# A nanobody against a clostridial lipoyl-binding domain

A glutamine sits near the C-terminal end of the target, a lipoyl-binding domain-containing protein from Clostridia. It belongs to a short helix that formed one side of the binding site, with an N-terminal strand and nearby loops making up the rest.

Target sequence: MAEIITMPRLGSTMKEGTIIEWLKKEGDHIDEGEELFVVETSKLTNEVESEVEGFLLKILAEAADEDADETAAIPCQSPVCIIGEKDEDISDLLEQCK

Starting nanobody: DVQLVESGGGLVQPGGSLRLSCAASGDISRIVYDGWYRQAPGKQRELVATIDNKGDTDYADSVKGRFTISRDNAKNTVYLQMNSLRPEDTAVYYCNALAFKRPSILRLYWGQGTLVTVSS

All the structures and binding changes described here were computed, and none was measured. Residues are numbered sequentially along each chain, without an antibody numbering scheme. Each variant was made from the current lead, the best design up to that point, and compared with it.

In the starting model, the nanobody's CDR3 ran alongside the target's strand, making backbone hydrogen bonds to Ile4 and Thr6. Framework residues Arg45, Leu47 and Trp110 met the target's helix at Asp92 and Glu95.

## CDR3 along the target's strand

The first mutation, F100Q, replaced a CDR3 phenylalanine that rested against target Gln77. The predicted consequence was greatly weakened binding. No reliable complex emerged, so the glutamine's contacts could not be read. A flexible polar amide was probably a poor substitute for a broad, rigid ring.

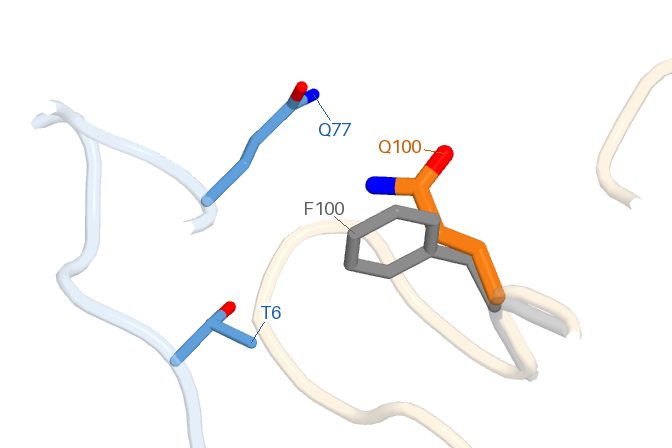
F100Q near target Thr6 and Gln77, with the old side chain in gray, the new one in orange and target residues in blue. Only one of the repeated predictions is pictured each time, with dashes for its possible hydrogen bonds; the text counts only contacts that most of the models share.

L106V shortened a leucine that lay over target Ile4 and Thr6 while its backbone hydrogen-bonded to Ile4. Once it was introduced, the modelled interaction weakened sharply, and the nanobody had no settled position. Valine suits strands, but it branches close to the backbone and may have lacked the reach to cover this patch.

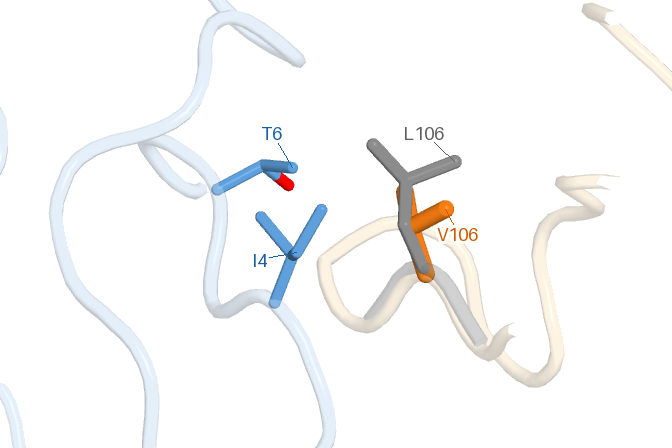
L106V beside target Ile4 and Thr6.

The next variant combined N96E, R107Y and L108K. On the nanobody, Asn96 had hydrogen-bonded to target Gln96, Arg107 had formed a salt bridge with target Glu3, and Leu108 had leaned on the target's helix at Asp92, Leu93 and Gln96. The predicted result was a major setback, with no trustworthy pose. Charges changed at all three positions, and the loss could not be assigned to any one of them.

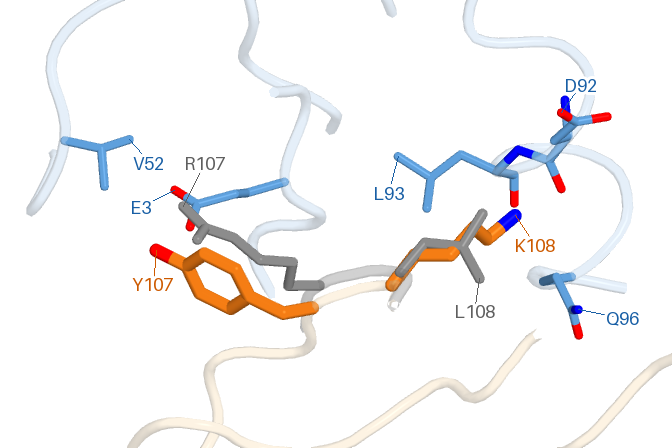
R107Y and L108K laid onto the earlier design's pose, with target Glu3, Asp92, Leu93 and Gln96.

L106F put a ring in place of the leucine covering target Ile4 and Thr6. For this variant, the interface was predicted to bind far worse, and the docking was uncertain. Since valine had also fared badly, hydrophobicity alone seemed insufficient. A rigid ring may have been hard to fit where the two backbones paired.

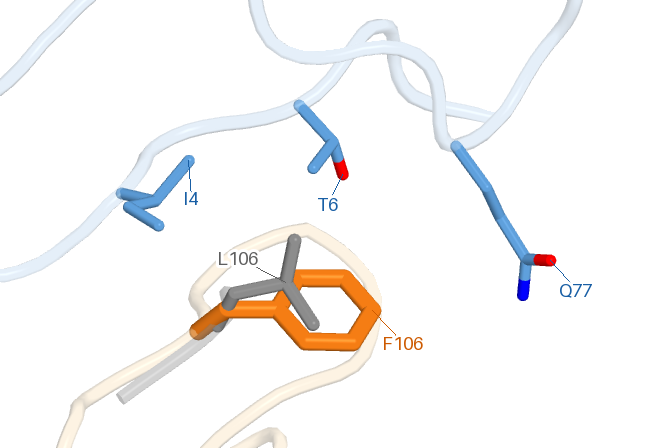
L106F among target Ile4, Thr6 and Gln77.

R102T, S104T and L106M then came together. Arg102 had made a salt bridge with target Glu51. Ser104 had hydrogen-bonded to target Thr6 through the backbone and to Glu51, and had touched Pro8, while Leu106 covered Ile4 and Thr6. The variant's affinity was estimated to be higher than that of the starting design, and it became the current lead.

Thr102 only grazed target Glu51, and the nanobody's Asn96 lost its bond to target Gln96. Thr104 kept the serine's contacts, and Met106 kept the leucine's while also reaching target Pro79. Threonine's preference for extended backbone and methionine's flexible reach could both have helped, but no variant separated the three mutations.

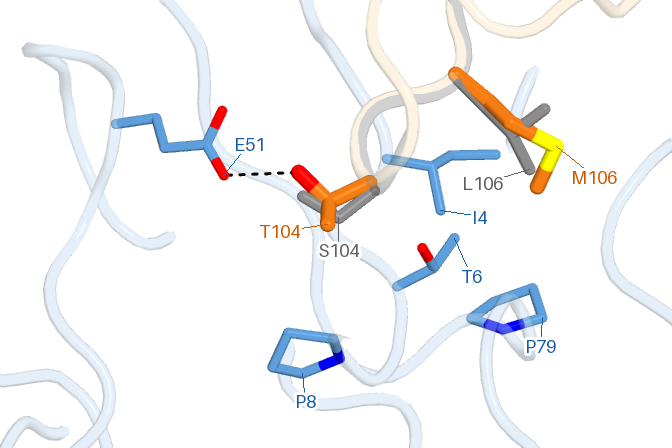
S104T and L106M with target Ile4, Thr6, Pro8, Glu51 and Pro79.

L98F, I105L and R107K were applied together to this lead. Leu98 had just brushed target Ile4, Leu93 and Gln96, and Ile105 had sat against target Glu3, Ile5 and Glu51. Arg107 had touched target Met1 and paired with Glu3. With these mutations in place, the prediction was much looser binding, without a dependable complex. Even conservative exchanges alter shape, though which of them mattered remained unresolved.

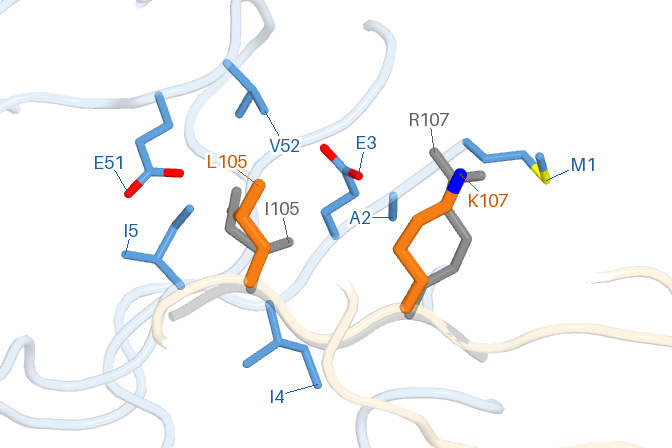
I105L and R107K near target Met1, Glu3, Ile5 and Glu51.

M106T replaced the methionine that spanned target Ile4, Thr6 and Pro79 and bonded to the backbone of Ile4. The computed consequence was severely weakened binding, and the binding mode was left undefined. Threonine, like valine, is short and branched at the beta carbon. The position appeared to need a longer nonpolar chain with some flexibility.

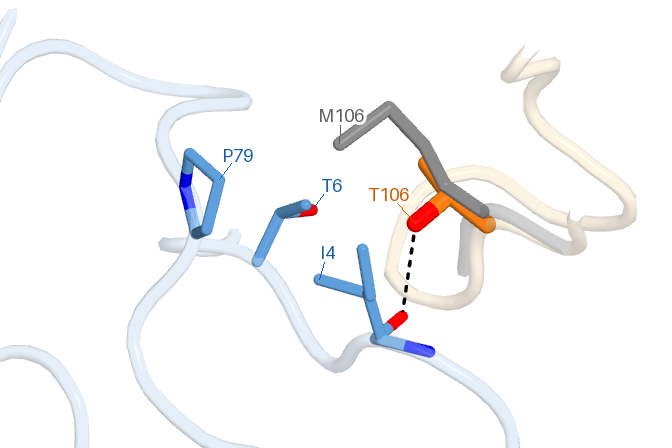
M106T beside target Ile4, Thr6 and Pro79.

F100V removed the ring that, in the current lead, lay against target Thr6 as well as Gln77. Once valine was introduced, the predicted interaction became far weaker, and no convincing arrangement was found. Valine kept the position nonpolar but probably offered too little surface to cover those residues.

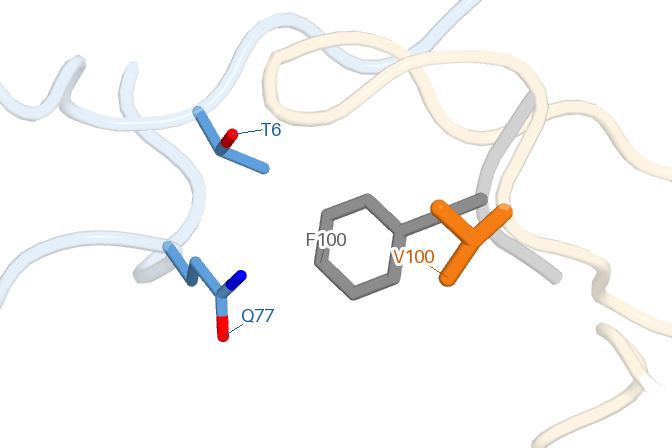
F100V near target Thr6 and Gln77.

## CDR2 and both faces of the CDR3 loop

G55D changed a CDR2 glycine that had no stable contact with the target. In the prediction this amounted to a neutral change, and the lead was kept. The aspartate made no lasting contact either, although the bond between nanobody Asn96 and target Gln96 reappeared. The position was presumably too remote for its charge to matter.

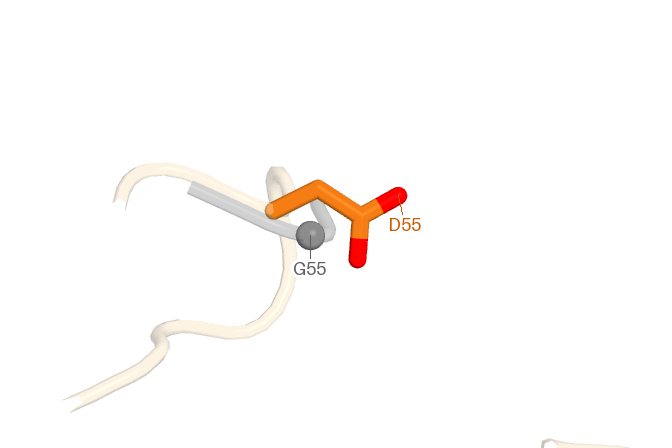
G55D, with no target residue close enough to be drawn.

I105Y enlarged the isoleucine that nestled among target Glu3, Ile5 and Glu51. For this variant, the modelled interface bound much worse and could not be placed with confidence. A phenol ring may have been the wrong shape for a spot occupied by a compact, branched side chain.

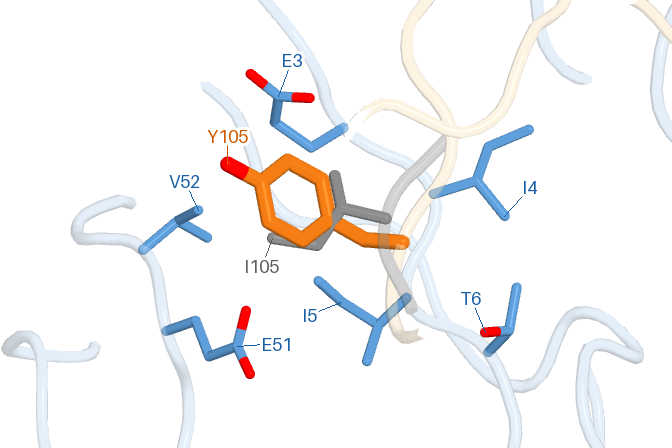
I105Y with target Glu3, Ile5, Glu51 and Val52.

L108M exchanged the leucine lying against target Asp92, Leu93 and Gln96. The variant's affinity was estimated to be close to that of the current lead, which stayed in place. Methionine touched the same helix residues. Nanobody Tyr37 and Leu47 picked up contacts with target Asp92 and Glu95, respectively, while Thr104 lost its hydrogen bond to target Glu51. Either nonpolar chain seemed able to cover this surface.

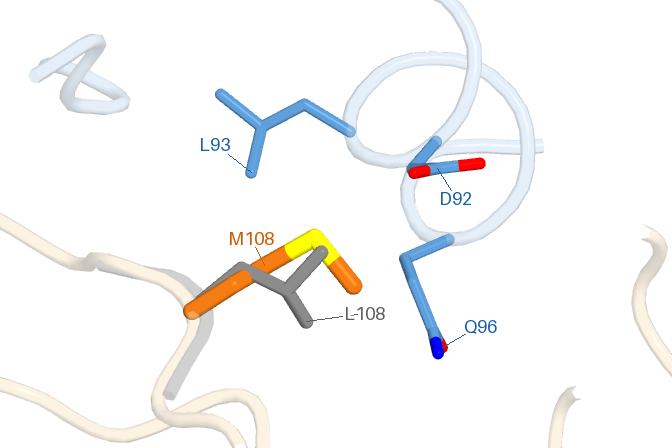
L108M against target Asp92, Leu93 and Gln96.

F100L put a leucine where the phenylalanine met target Thr6 and Gln77. With it introduced, far looser binding was predicted, and the pose was unreliable. Leucine is larger than valine and still hydrophobic, which suggested that the flat face of the ring mattered along with its size.

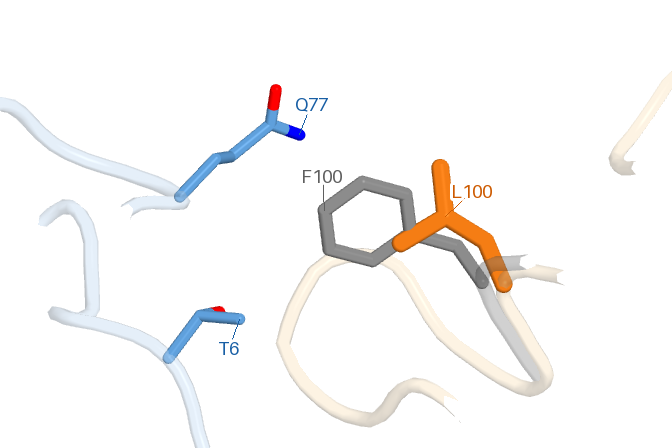
F100L beside target Thr6 and Gln77.

Y33G, L98D and L108F were made as a group. Tyr33 in CDR1 had skimmed target Gln96, Leu98 had lightly touched target Ile4, Leu93 and Gln96, and Leu108 had rested on the helix. The predicted consequence was drastically weakened binding, with no credible complex. An aspartate close to nonpolar target residues could have been costly, but so could the lost tyrosine or the added ring.

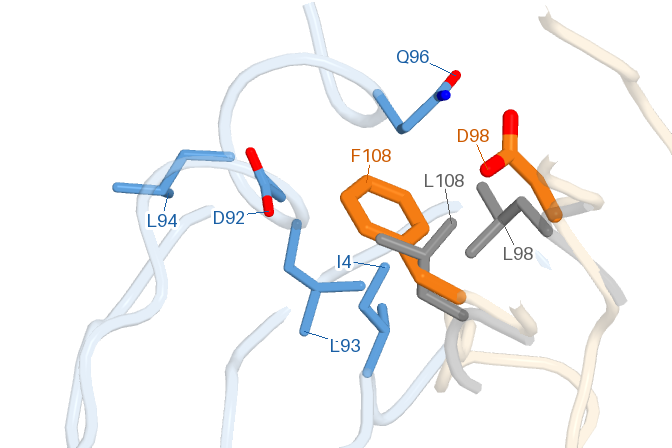
L98D and L108F laid onto the earlier design's pose, with target Ile4, Asp92, Leu93 and Gln96.

I105M straightened the branched side chain that contacted target Glu3, Ile5 and Glu51. Once it was introduced, the computed interaction weakened greatly, although the complex was still defined well enough to inspect. Methionine kept target Ile5 and Glu51 but exchanged Glu3 for Val52. Nanobody Pro103 lost its backbone hydrogen bond to target Gln77, while Asn96 regained its bond to target Gln96. Together with the tyrosine result, this suggested that isoleucine's compact shape helped seat the loop.

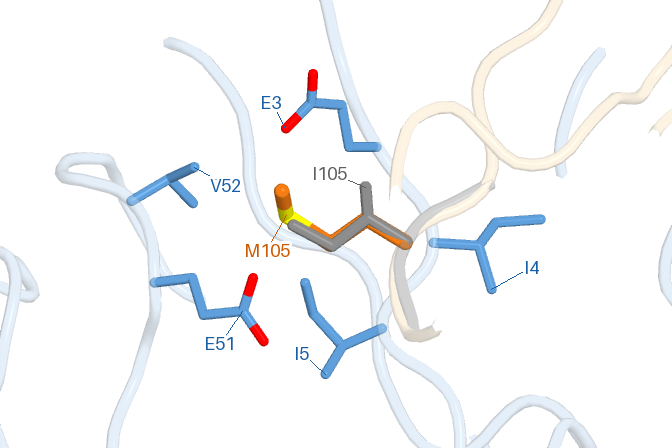
I105M with target Glu3, Ile5, Glu51 and Val52.

L108R placed a positive charge where leucine had met target Asp92, Leu93 and Gln96. Overall it was predicted to be a neutral change, and it was not carried forward. The arginine formed a salt bridge with Asp92 and still lay against Leu93. Nanobody Tyr37 gained contact with target Asp92 as Trp110 lost it, and Asn96 bonded to target Gln96 while Thr104 released target Glu51. The gains and losses may simply have balanced.

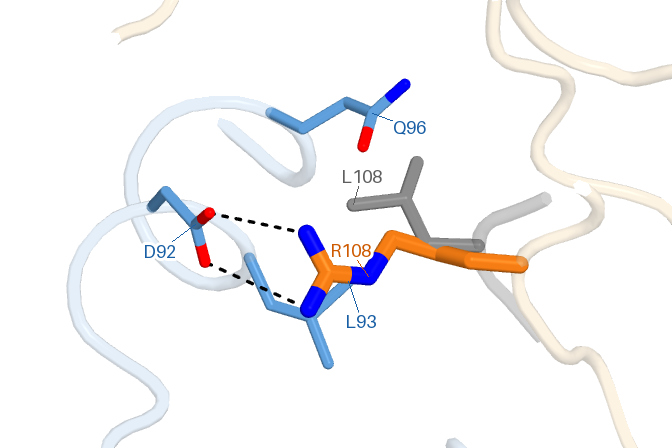
L108R against target Asp92, Leu93 and Gln96.

F100H substituted a different ring for the phenylalanine on target Thr6 and Gln77. For this variant, the interface was expected to bind far worse, and no clear docking emerged. Histidine is flat but smaller and more polar, so the position seemed to want a ring that was both large and nonpolar.

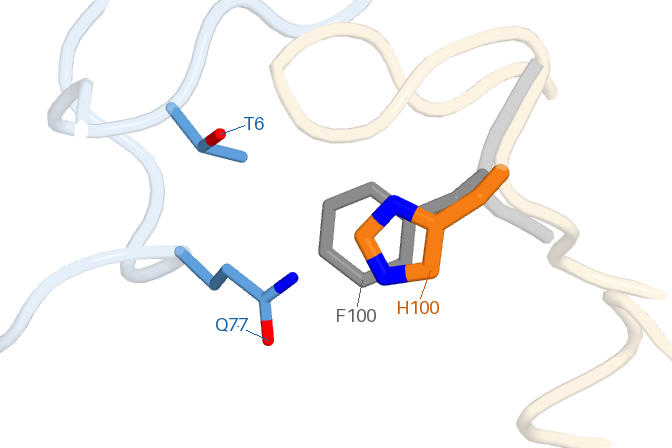
F100H near target Thr6 and Gln77.

R107G deleted the side chain that touched target Met1 and Glu3 and formed a salt bridge with the latter. The variant's affinity was estimated to be about that of the current lead, which was retained. Glycine made no persistent contact, and nanobody Asn96 again bonded to target Gln96. The salt bridge apparently contributed little, as is common for ion pairs that compete with water.

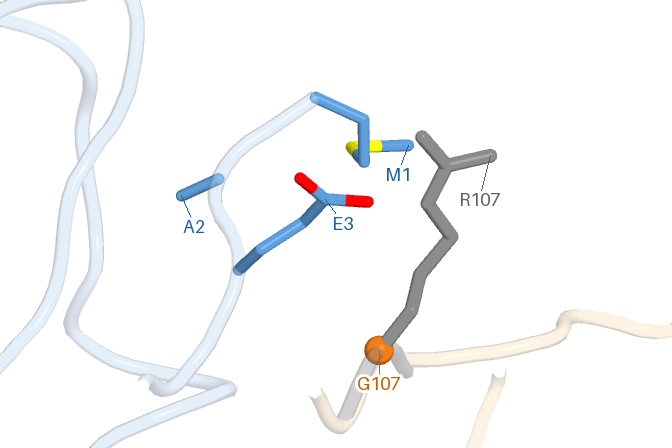
R107G near target Met1, Ala2 and Glu3.

## Around the target's Gln96

Y33R replaced the CDR1 tyrosine that had only skimmed target Gln96. With this mutation, the prediction was much tighter binding, and the variant became the current lead. Arg33 hydrogen-bonded to Gln96 and lay against it. Nanobody Asn96 also bonded to that glutamine, and Leu98 reached target Cys97.

The Asn96 bond had come back in earlier variants without benefit, so the arginine's own contacts were the likelier explanation. Its long chain and hydrogen-bond donors are well suited to the exposed oxygens at the end of a helix.

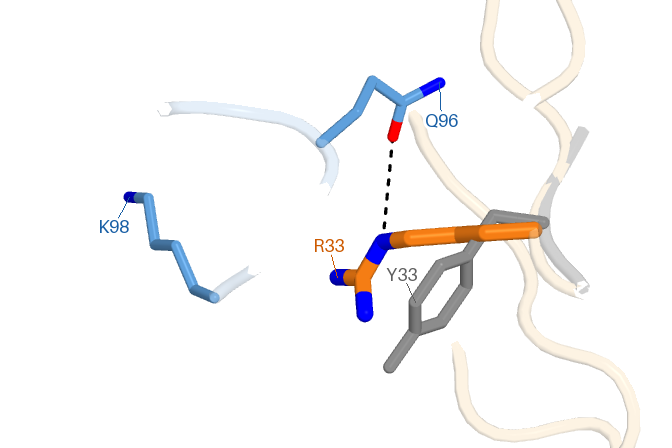
Y33R with target Gln96 and Lys98.

N96T, made on the design carrying Arg33, shortened the nanobody asparagine that hydrogen-bonded to target Gln96. The predicted consequence was strengthened binding, and the mutation was kept. Thr96 made only marginal contact with the glutamine, but framework Tyr37 now hydrogen-bonded to it. Arg33 kept its hydrogen bonding while losing its packing there, and Leu98 left target Cys97. The smaller residue may have made room for a better arrangement around the glutamine, though the contacts did not fully explain the gain.

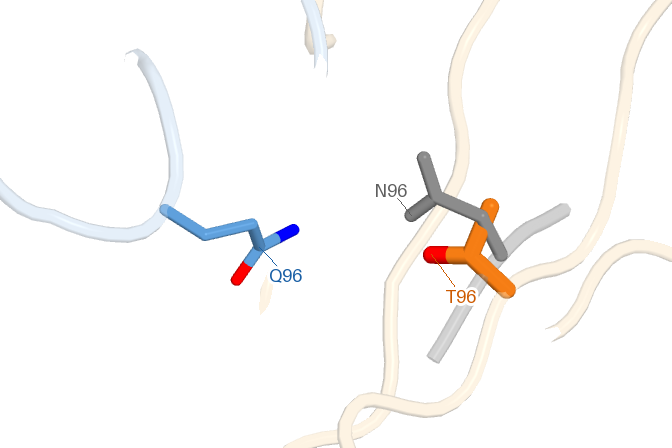
N96T beside target Gln96.

## What the target asks of a binder

The best design overall carried Y33R, N96T, R102T, S104T and L106M. It was predicted to bind far better than the starting nanobody, with a confidently modelled interface.

Final sequence: DVQLVESGGGLVQPGGSLRLSCAASGDISRIVRDGWYRQAPGKQRELVATIDNKGDTDYADSVKGRFTISRDNAKNTVYLQMNSLRPEDTAVYYCTALAFKTPTIMRLYWGQGTLVTVSS

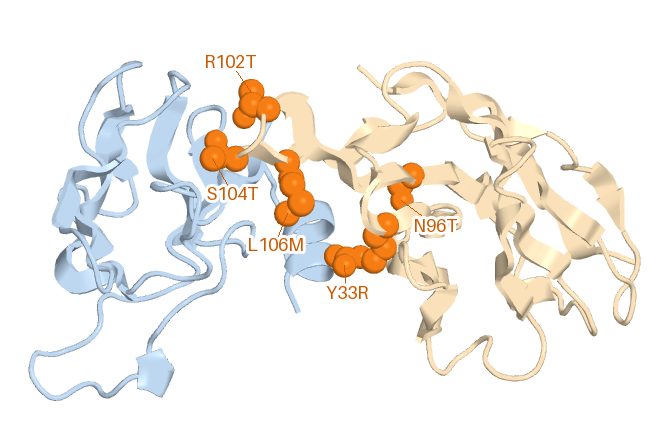
The whole final complex, with the target in pale blue, the nanobody in pale orange and side chains that differ from the start as orange spheres.

Along the target's strand, the predictions favored a CDR3 whose backbone paired with Thr6 and Ile4 through nanobody positions 104 and 106. They favored phenylalanine at 100 over target Thr6 and Gln77, isoleucine at 105 against target Glu3, Ile5 and Glu51, and methionine or leucine at 106. Threonines at 102 and 104 both hydrogen-bonded to target Glu51 in the final model, though neither was tested alone.

At the helix, the predictions favored hydrogen-bond partners for target Gln96, supplied by Arg33 and Tyr37, with a small threonine at nanobody position 96. Position 108 accepted leucine, methionine or arginine, all long enough to reach target Leu93. Framework Arg45, Leu47 and Trp110 met target Asp92 and Glu95 but were never varied.

Charge pairing was a weaker guide than shape, since removing the salt bridge at 107 or adding one at 108 left predicted binding about the same. The changes to avoid, on these predictions, were smaller or more polar residues at 100, tyrosine or methionine at 105, and short beta-branched or aromatic side chains at 106.